# Mutating a minibinder against a Brachyspira sensor histidine kinase

A phenylalanine stands out on one strand of the target, a sensor histidine kinase from Brachyspira (the sequence may cover just one domain). The starting design, a 67-residue minibinder, pairs its first strand with that strand and lays a helix alongside.

Target: MLIILTKNSFFIIEKPVRIYKASINGTLIKNYNLIIEDDQRHKFFILSSDCLDTIDRGYITICDRIKWNIKSKSPDPFIDFTNYEEGKQ

Starting design: RARQQRVVIERDEARGTLIGRLFAVAPGESHPSSDEPVVEIVVPDTVSRNAVRQRLAPRMLAIYRAQ

Structure prediction before any mutation:
């Protein structure tokens, strides 16, 4: 389970199965979302940026938390992304 | 069951407070299903907005688990 905090949204994702980057269409400046899909095919638009390095840092943070929660006796579902720009659906 | 909640934090300058609210967002929706918050807290405006979020987060989890 992940509980992701952004400035404007809190997400509860019991069983994340996919984490991926997707381009946001419709602007001259390329923007990207970080998206999590759960086991019921729900998509959660977690954060956005025009910088892929920013998206990659968010991706790594989520993956590292999942790895920690599998191995740890004290799993922590909370991820604080309040310093990122909101995902765009 | 709600898998996302919208966070709204407003300042009441007359009272010197921040009001933090959570609104349930139905699966697949982008807007709250109701104008009534599922959680509301009122704190002094000396409390940071991030501290308000940190106080709201465990209440959201408790409501989710109760469903």
């Amino acid at each position: 389970m992940l509980i992701i905090l952004t400035k404007n949204s809190f997400f509860i994702i019991e069983k994340p199965v996919r984490i991926y980057k997707a381009s946001i269409n419709g602007t001259l400046i390329k923007n990207y979302n970080l998206i999590i899909e759960d086991d019921q095919r729900h998509k959660f638009f977690i954060l956005s940026s025009d910088c892929l390095d920013t998206i990659d840092r968010g991706y790594i943070t989520i993956c590292d938390r999942i790895k920690w929660n599998i191995k740890s006796k004290s799993p922590d579902p909370f991820i604080d992304f309040t310093n990122y720009e909101e995902g765009k659906q | 069951r709600a898998r996302q909640q919208r966070v709204v934090i407003e300042r009441d300058e007359a009272r010197g407070t921040l009001i933090g609210r959570l609104f349930a967002v139905a699966p697949g929706e982008s807007h709250p299903s109701s104008d009534e918050p599922v959680v509301e807290i009122v704190v002094p405006d000396t409390v940071s907005r991030n501290a308000v979020r940190q106080r709201l987060a465990p209440r959201m989890l408790a409501i989710y688990r109760a469903q």

That phenylalanine is the target's F10, and all mutations are in the binder. Every structure and binding outcome here is a computed prediction, with no measurement behind it.

## V to I at position 7

V7, in the first strand, makes a backbone hydrogen bond with target N8 and rests against N8, S9 and F10. Will isoleucine let the binder engage the target more strongly?

Prediction: Yes, more strongly, and this becomes the best design so far. I7 keeps the N8 and S9 contacts but leaves F10, as do binder L22, R53 and L56. Binder N50 now packs against target T82, and binder R53 against target L5, so the larger side chain may settle the helix more favorably.

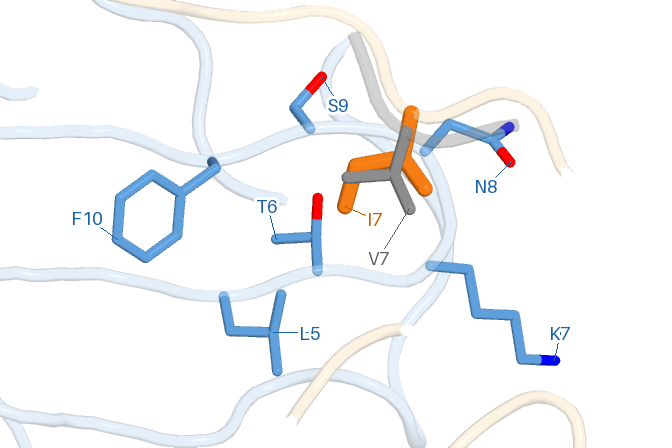
V to I at position 7, with the old side chain gray, the new one orange, and target residues, including N8, S9 and F10, blue. Throughout, dashed lines are the polar contacts of just the one model drawn; a bond that most other predictions lack is treated as absent in the text.

## R to K at position 3, Q to W at position 5, I to V at position 7

Loop residue R3 and strand residues Q5 and I7 make backbone hydrogen bonds with target I12, F10 and N8, respectively. Q5 also leans on F10, and I7 on N8 and S9. Would these mutations be a step backward?

Prediction: No, a step forward, and all three are carried on. K3 adds a salt bridge to target D38, a hydrogen bond to Q40 and contact with F44. W5 covers target F10 and I12, while V7 regains F10. Tryptophan plausibly suits this hydrophobic patch, but this mutant alone cannot assign credit.

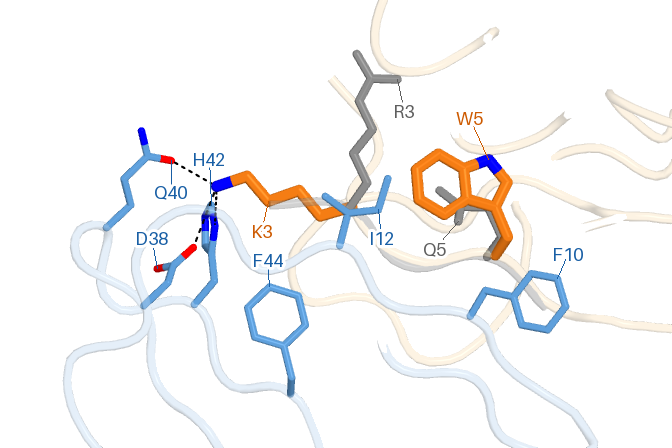
R to K at position 3 and Q to W at position 5, with target F10, I12, D38, Q40 and F44.

## R to N at position 6

Strand residue R6 lies against target N8 and hydrogen-bonds to its backbone. Would dropping this mutant from the panel mean missing a better binder?

Prediction: No, it should bind about the same, so R6 stays. Asparagine only grazes target N8 and S9, suggesting that arginine's hydrogen bond adds little.

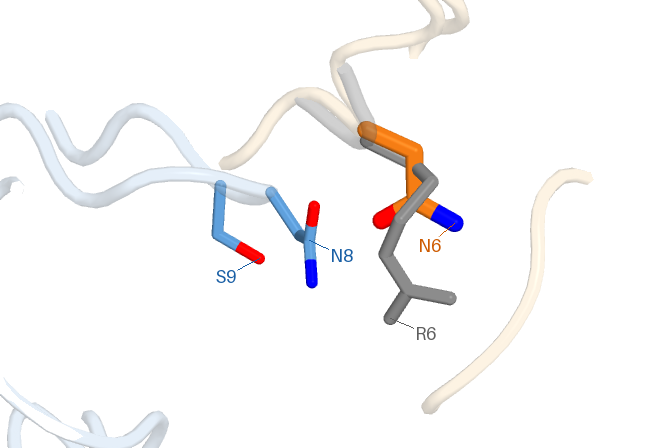
R to N at position 6, beside target N8 and S9.

## R to N at position 6, S to T at position 30, A to E at position 51

R6 bonds to target N8, loop residue S30 brushes target Q89, and helix residue A51 has no lasting contact. Will this trio strengthen engagement?

Prediction: No, binding is about as strong, and none is kept. Binder N6 loses the hydrogen bond, T30 sits against Q89, and E51 finds no steady partner. The effects may be small or may cancel.

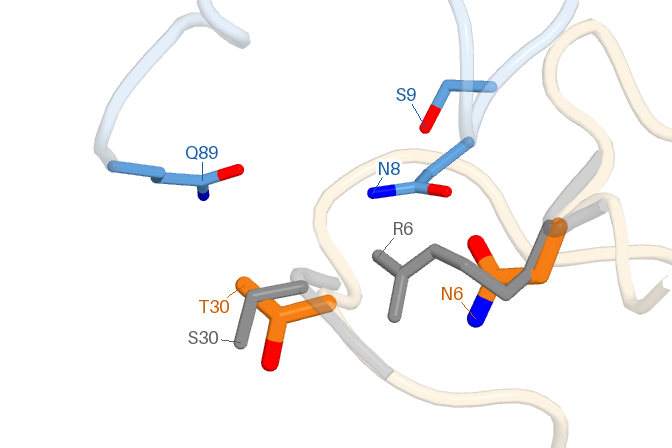
R to N at position 6 and S to T at position 30, with target N8, S9 and Q89.

## V to I at position 7, alongside K3 and W5

V7 again touches target N8, S9 and F10. Would isoleucine be a step backward in this setting?

Prediction: No, a step forward, so the best design so far now carries K3, W5 and I7. The earlier rearrangement recurs: several contacts with target F10 go, and the helix gains packing against target L5 and T82. The extra nonpolar bulk seems to improve the overall fit.

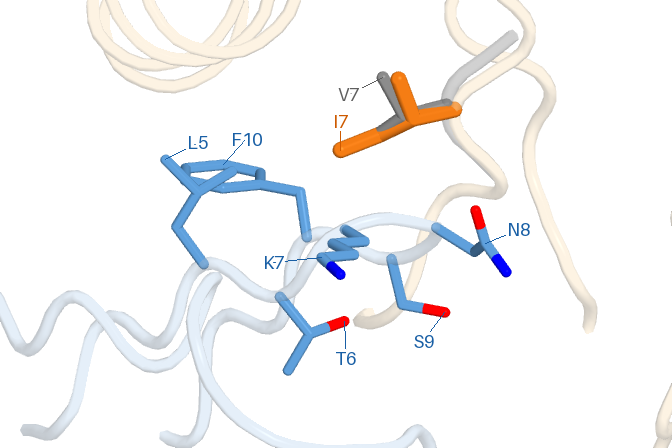
V to I at position 7, with target residues L5 through F10.

## L to E at position 61

Helix residue L61 rests on target I3. If we skip the glutamate mutant, do we miss a better binder?

Prediction: No, expected binding is about the same, and L61 remains. E61 still meets I3, perhaps using its methylene groups while its charge faces water.

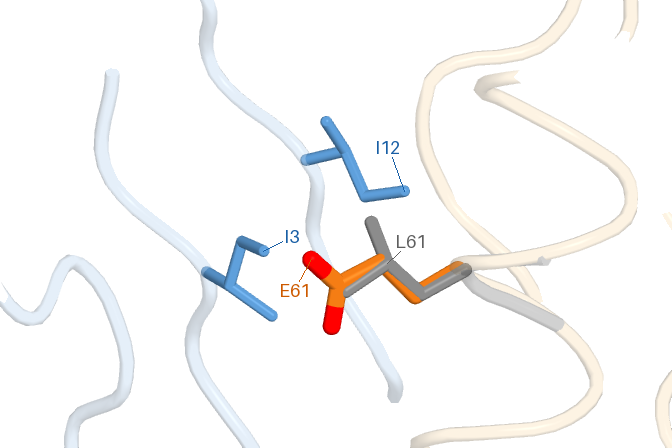
L to E at position 61, near target I3 and I12.

## E to P at position 29

Loop residue E29 only skims target Q89. Will proline give the binder a firmer hold?

Prediction: No, a weaker one, so E29 stays. P29 has no stable contact. Binder P27 leaves target H42, G28 loses its hydrogen bond to Q89, and R6 stops packing against target N8. Binder I7 and L22 gain target F10, and N50 bonds to target D80, apparently without compensating. Proline's constrained backbone probably reshapes the loop.

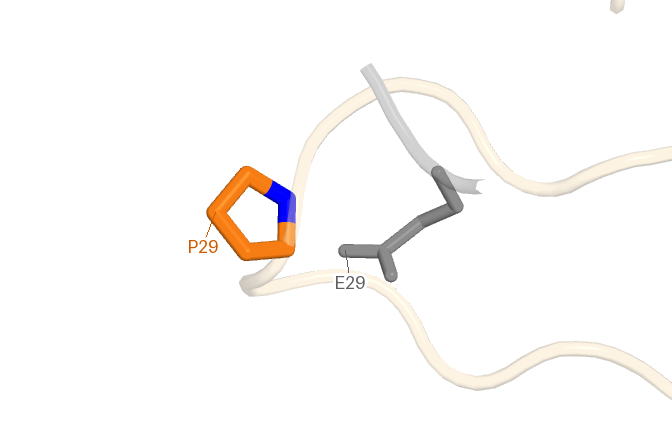
E to P at position 29, with the old binder laid onto the new pose and no target residue close enough to draw.

## E to A at position 29

The same E29, lightly touching target Q89, now becomes alanine. Would that set the binder back?

Prediction: No, it is more like standing still, and the mutation is not kept. A29 also skims Q89. Glutamate seems dispensable, which points to backbone shape as proline's problem.

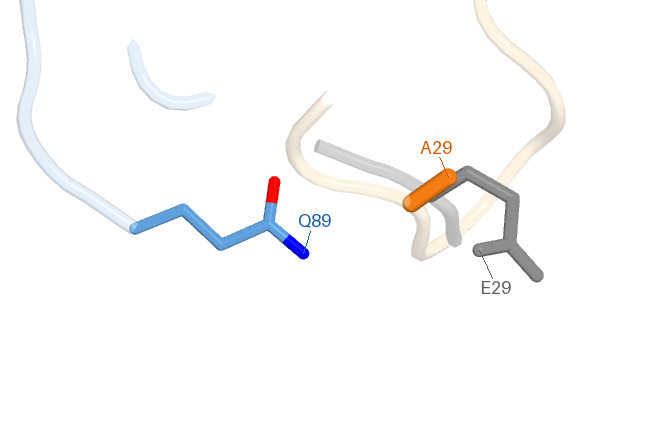
E to A at position 29, near target Q89.

## W to R at position 5

W5 pairs with the backbone of target F10 and covers F10 and I12. Would passing over arginine mean missing a better binder?

Prediction: No, drop it; modelled binding declines sharply. R5 keeps the backbone bond but loses both packing contacts, although binder M60 picks up I12. A flexible, charged side chain is probably a poor substitute for a broad ring over these nonpolar residues.

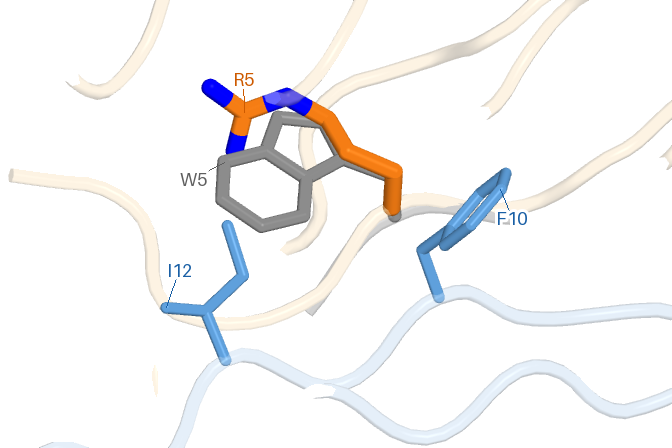
W to R at position 5, with target F10 and I12.

## R to Q at position 1, I to T at position 7, L to H at position 61

Loop residue R1 forms a salt bridge with target E14, I7 lies against target N8 and S9, and L61 meets target I3. Will these mutations tighten the interaction?

Prediction: No, it is far weaker, and the mutant is discarded. Q1 loses the salt bridge, T7 loses S9, and binder N50 no longer packs against target T82, though H61 adds target F78. Lost charge pairing and a smaller, polar residue at 7 could both contribute.

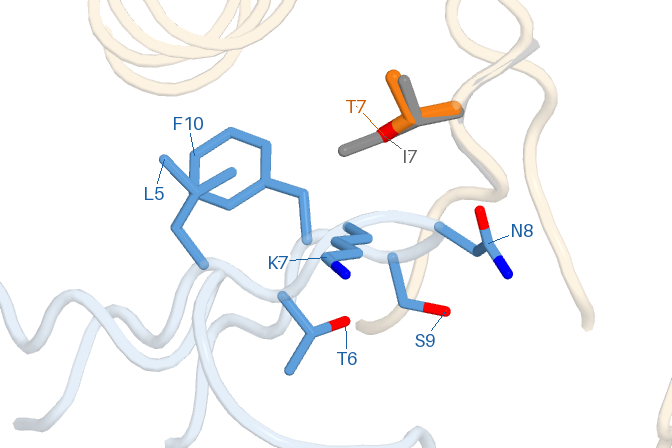
I to T at position 7, with target residues L5 through F10.

## P to Q at position 27

Loop residue P27 leans on target H42. Would glutamine be a step backward?

Prediction: No, binding holds about level, and P27 stays. Q27 keeps the H42 contact, while binder Q54 gains one with target F78. The contact with H42 does not appear to need proline's ring.

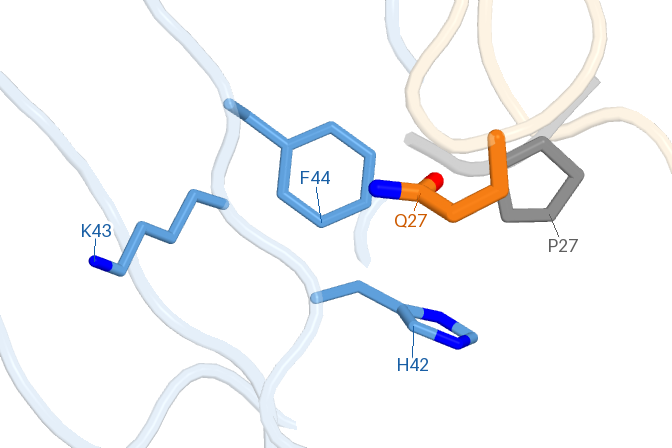
P to Q at position 27, beside target H42, K43 and F44.

## R to N at position 6, alongside I7

With isoleucine next door, R6 still touches target N8 and bonds to its backbone. Would leaving out asparagine cost us a better binder?

Prediction: No, computed binding is about the same, so R6 remains. Asparagine again barely reaches target N8 and S9, reinforcing the idea that arginine's contacts are expendable.

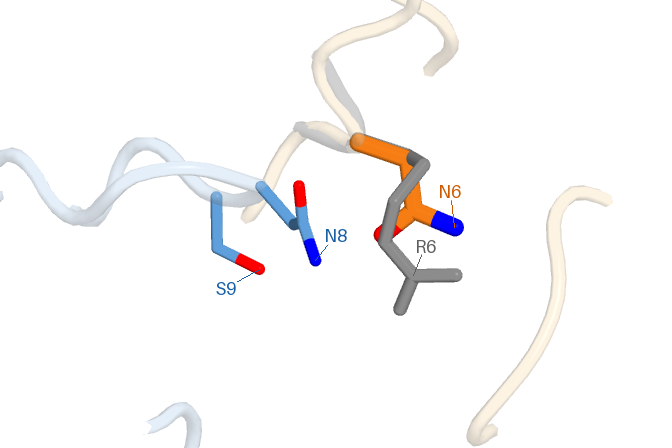
R to N at position 6, with target N8 and S9.

## W to G at position 5, I to H at position 7, Q to V at position 54

W5 covers target F10 and I12, I7 meets target N8 and S9, and helix residue Q54 hydrogen-bonds to target D80. Will this mutant engage more strongly?

Prediction: No, far less strongly, and it is set aside. It cannot be placed reliably on the target, so its contacts are unknown. Losing tryptophan is a likely factor, given the arginine result at 5, but the other mutations may matter too.

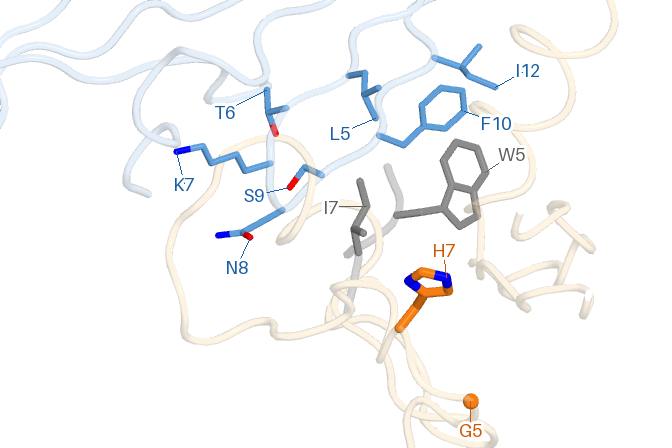
W to G at position 5 and I to H at position 7, laid onto the earlier design's pose near target N8, S9, F10 and I12.

## R to M at position 6, N to V at position 50, L to I at position 61

R6 bonds to target N8, helix residue N50 touches and hydrogen-bonds to target T82, and L61 rests on target I3. Would these mutations lose ground?

Prediction: Yes, binding worsens greatly, and none is kept. M6 hardly reaches N8, V50 loses T82, and I61 retains I3. Valine's side chain cannot hydrogen-bond, making position 50 a suspect, though it is never changed alone.

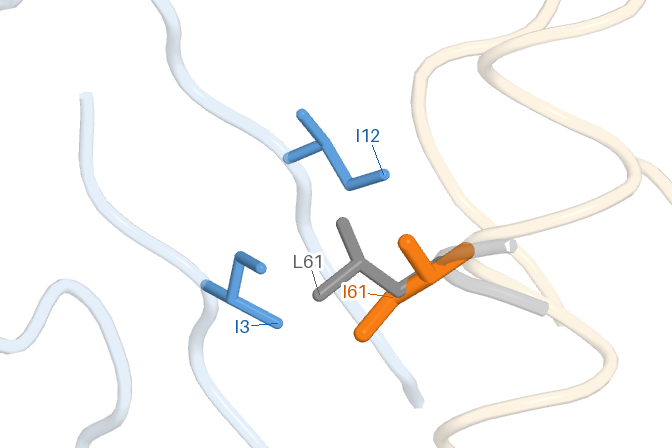
L to I at position 61, near target I3 and I12.

## R to Y at position 53

Helix residue R53 lies along target L5 and K7 and bonds to K7's backbone. Would dropping tyrosine from the panel mean missing a better binder?

Prediction: No, drop it; expected binding declines. Y53 keeps those contacts and adds target T82, but binder N50 loses T82 and Q54 loses its bond to target D80. The ring may crowd out its neighbors' polar interactions.

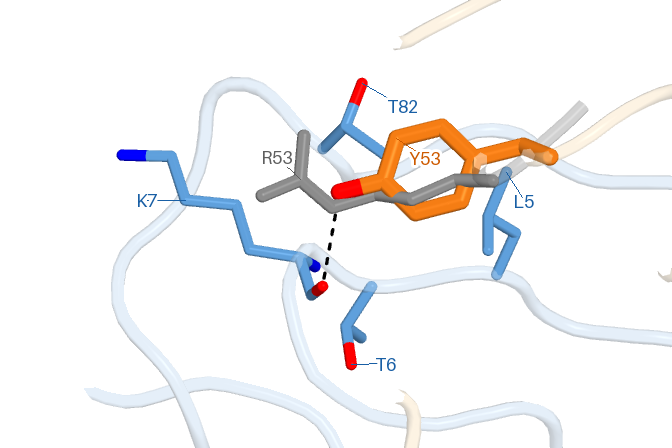
R to Y at position 53, with target L5, T6, K7 and T82.

## Q to H at position 4, R to E at position 6, Q to I at position 54

Strand residue Q4 rests on target F11, while R6 and Q54 bond to target N8 and D80, respectively. Will this combination strengthen the binder's hold?

Prediction: No, it is much weaker, and the mutant is rejected. No trustworthy bound arrangement emerges, so contacts cannot explain the result. Reversing the charge at 6 or removing the amide at 54 might contribute.

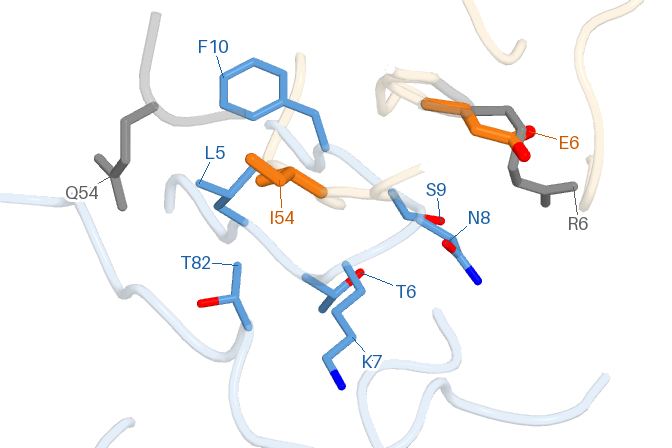
R to E at position 6 and Q to I at position 54, laid onto the earlier design's pose near target K7, N8 and T82.

## S to T at position 30

S30 makes only glancing contact with target Q89. Would threonine on its own be a step backward?

Prediction: No, more like standing still, and S30 stays. T30 fits more closely against Q89, but this loop contact seems to add little.

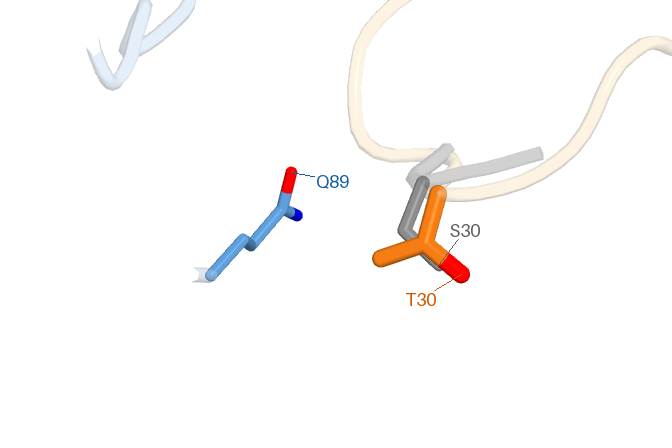
S to T at position 30, beside target Q89.

## What this target wants from a binder

The best design overall carries R to K at position 3, Q to W at position 5 and V to I at position 7. It has a confidently modelled interface and is predicted to bind far better than the start.

Final design: RAKQWRIVIERDEARGTLIGRLFAVAPGESHPSSDEPVVEIVVPDTVSRNAVRQRLAPRMLAIYRAQ

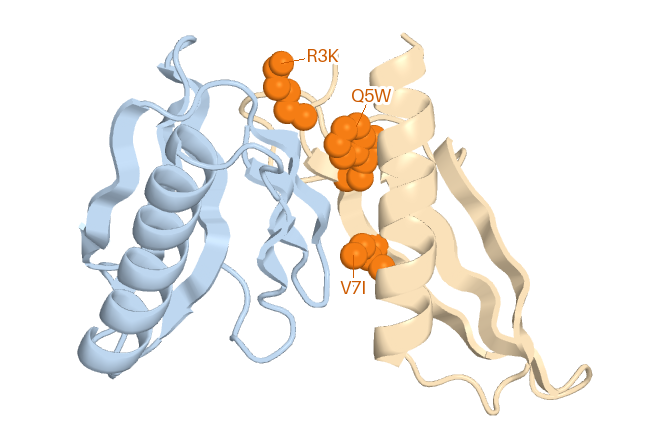
The final complex, with the target pale blue, the binder pale orange, and side chains that differ from the start as orange spheres.

The predictions favor backbone pairing of binder positions 3, 5 and 7 with target I12, F10 and N8. The clearest side-chain preferences are a broad aromatic, tryptophan, at 5 and isoleucine over valine at 7. Positive charges at 1 and 3 pair with target E14 in the final model, although neither is tested alone.

On the helix, the predictions favor arginine over tyrosine at 53 and, less directly, hydrogen-bonding amides at 50 and 54 facing target T82 and D80. Binder A57 and M60 pack against target F10, and Y64 against target I12 and E14, but these positions are never varied.

Positions 6, 27, 29, 30 and 61 each accept a substitution with little predicted change. The things to avoid are trading away the ring at 5, proline at 29, tyrosine at 53 and, more tentatively, nonpolar residues at 50 or 54 and polar ones at 7.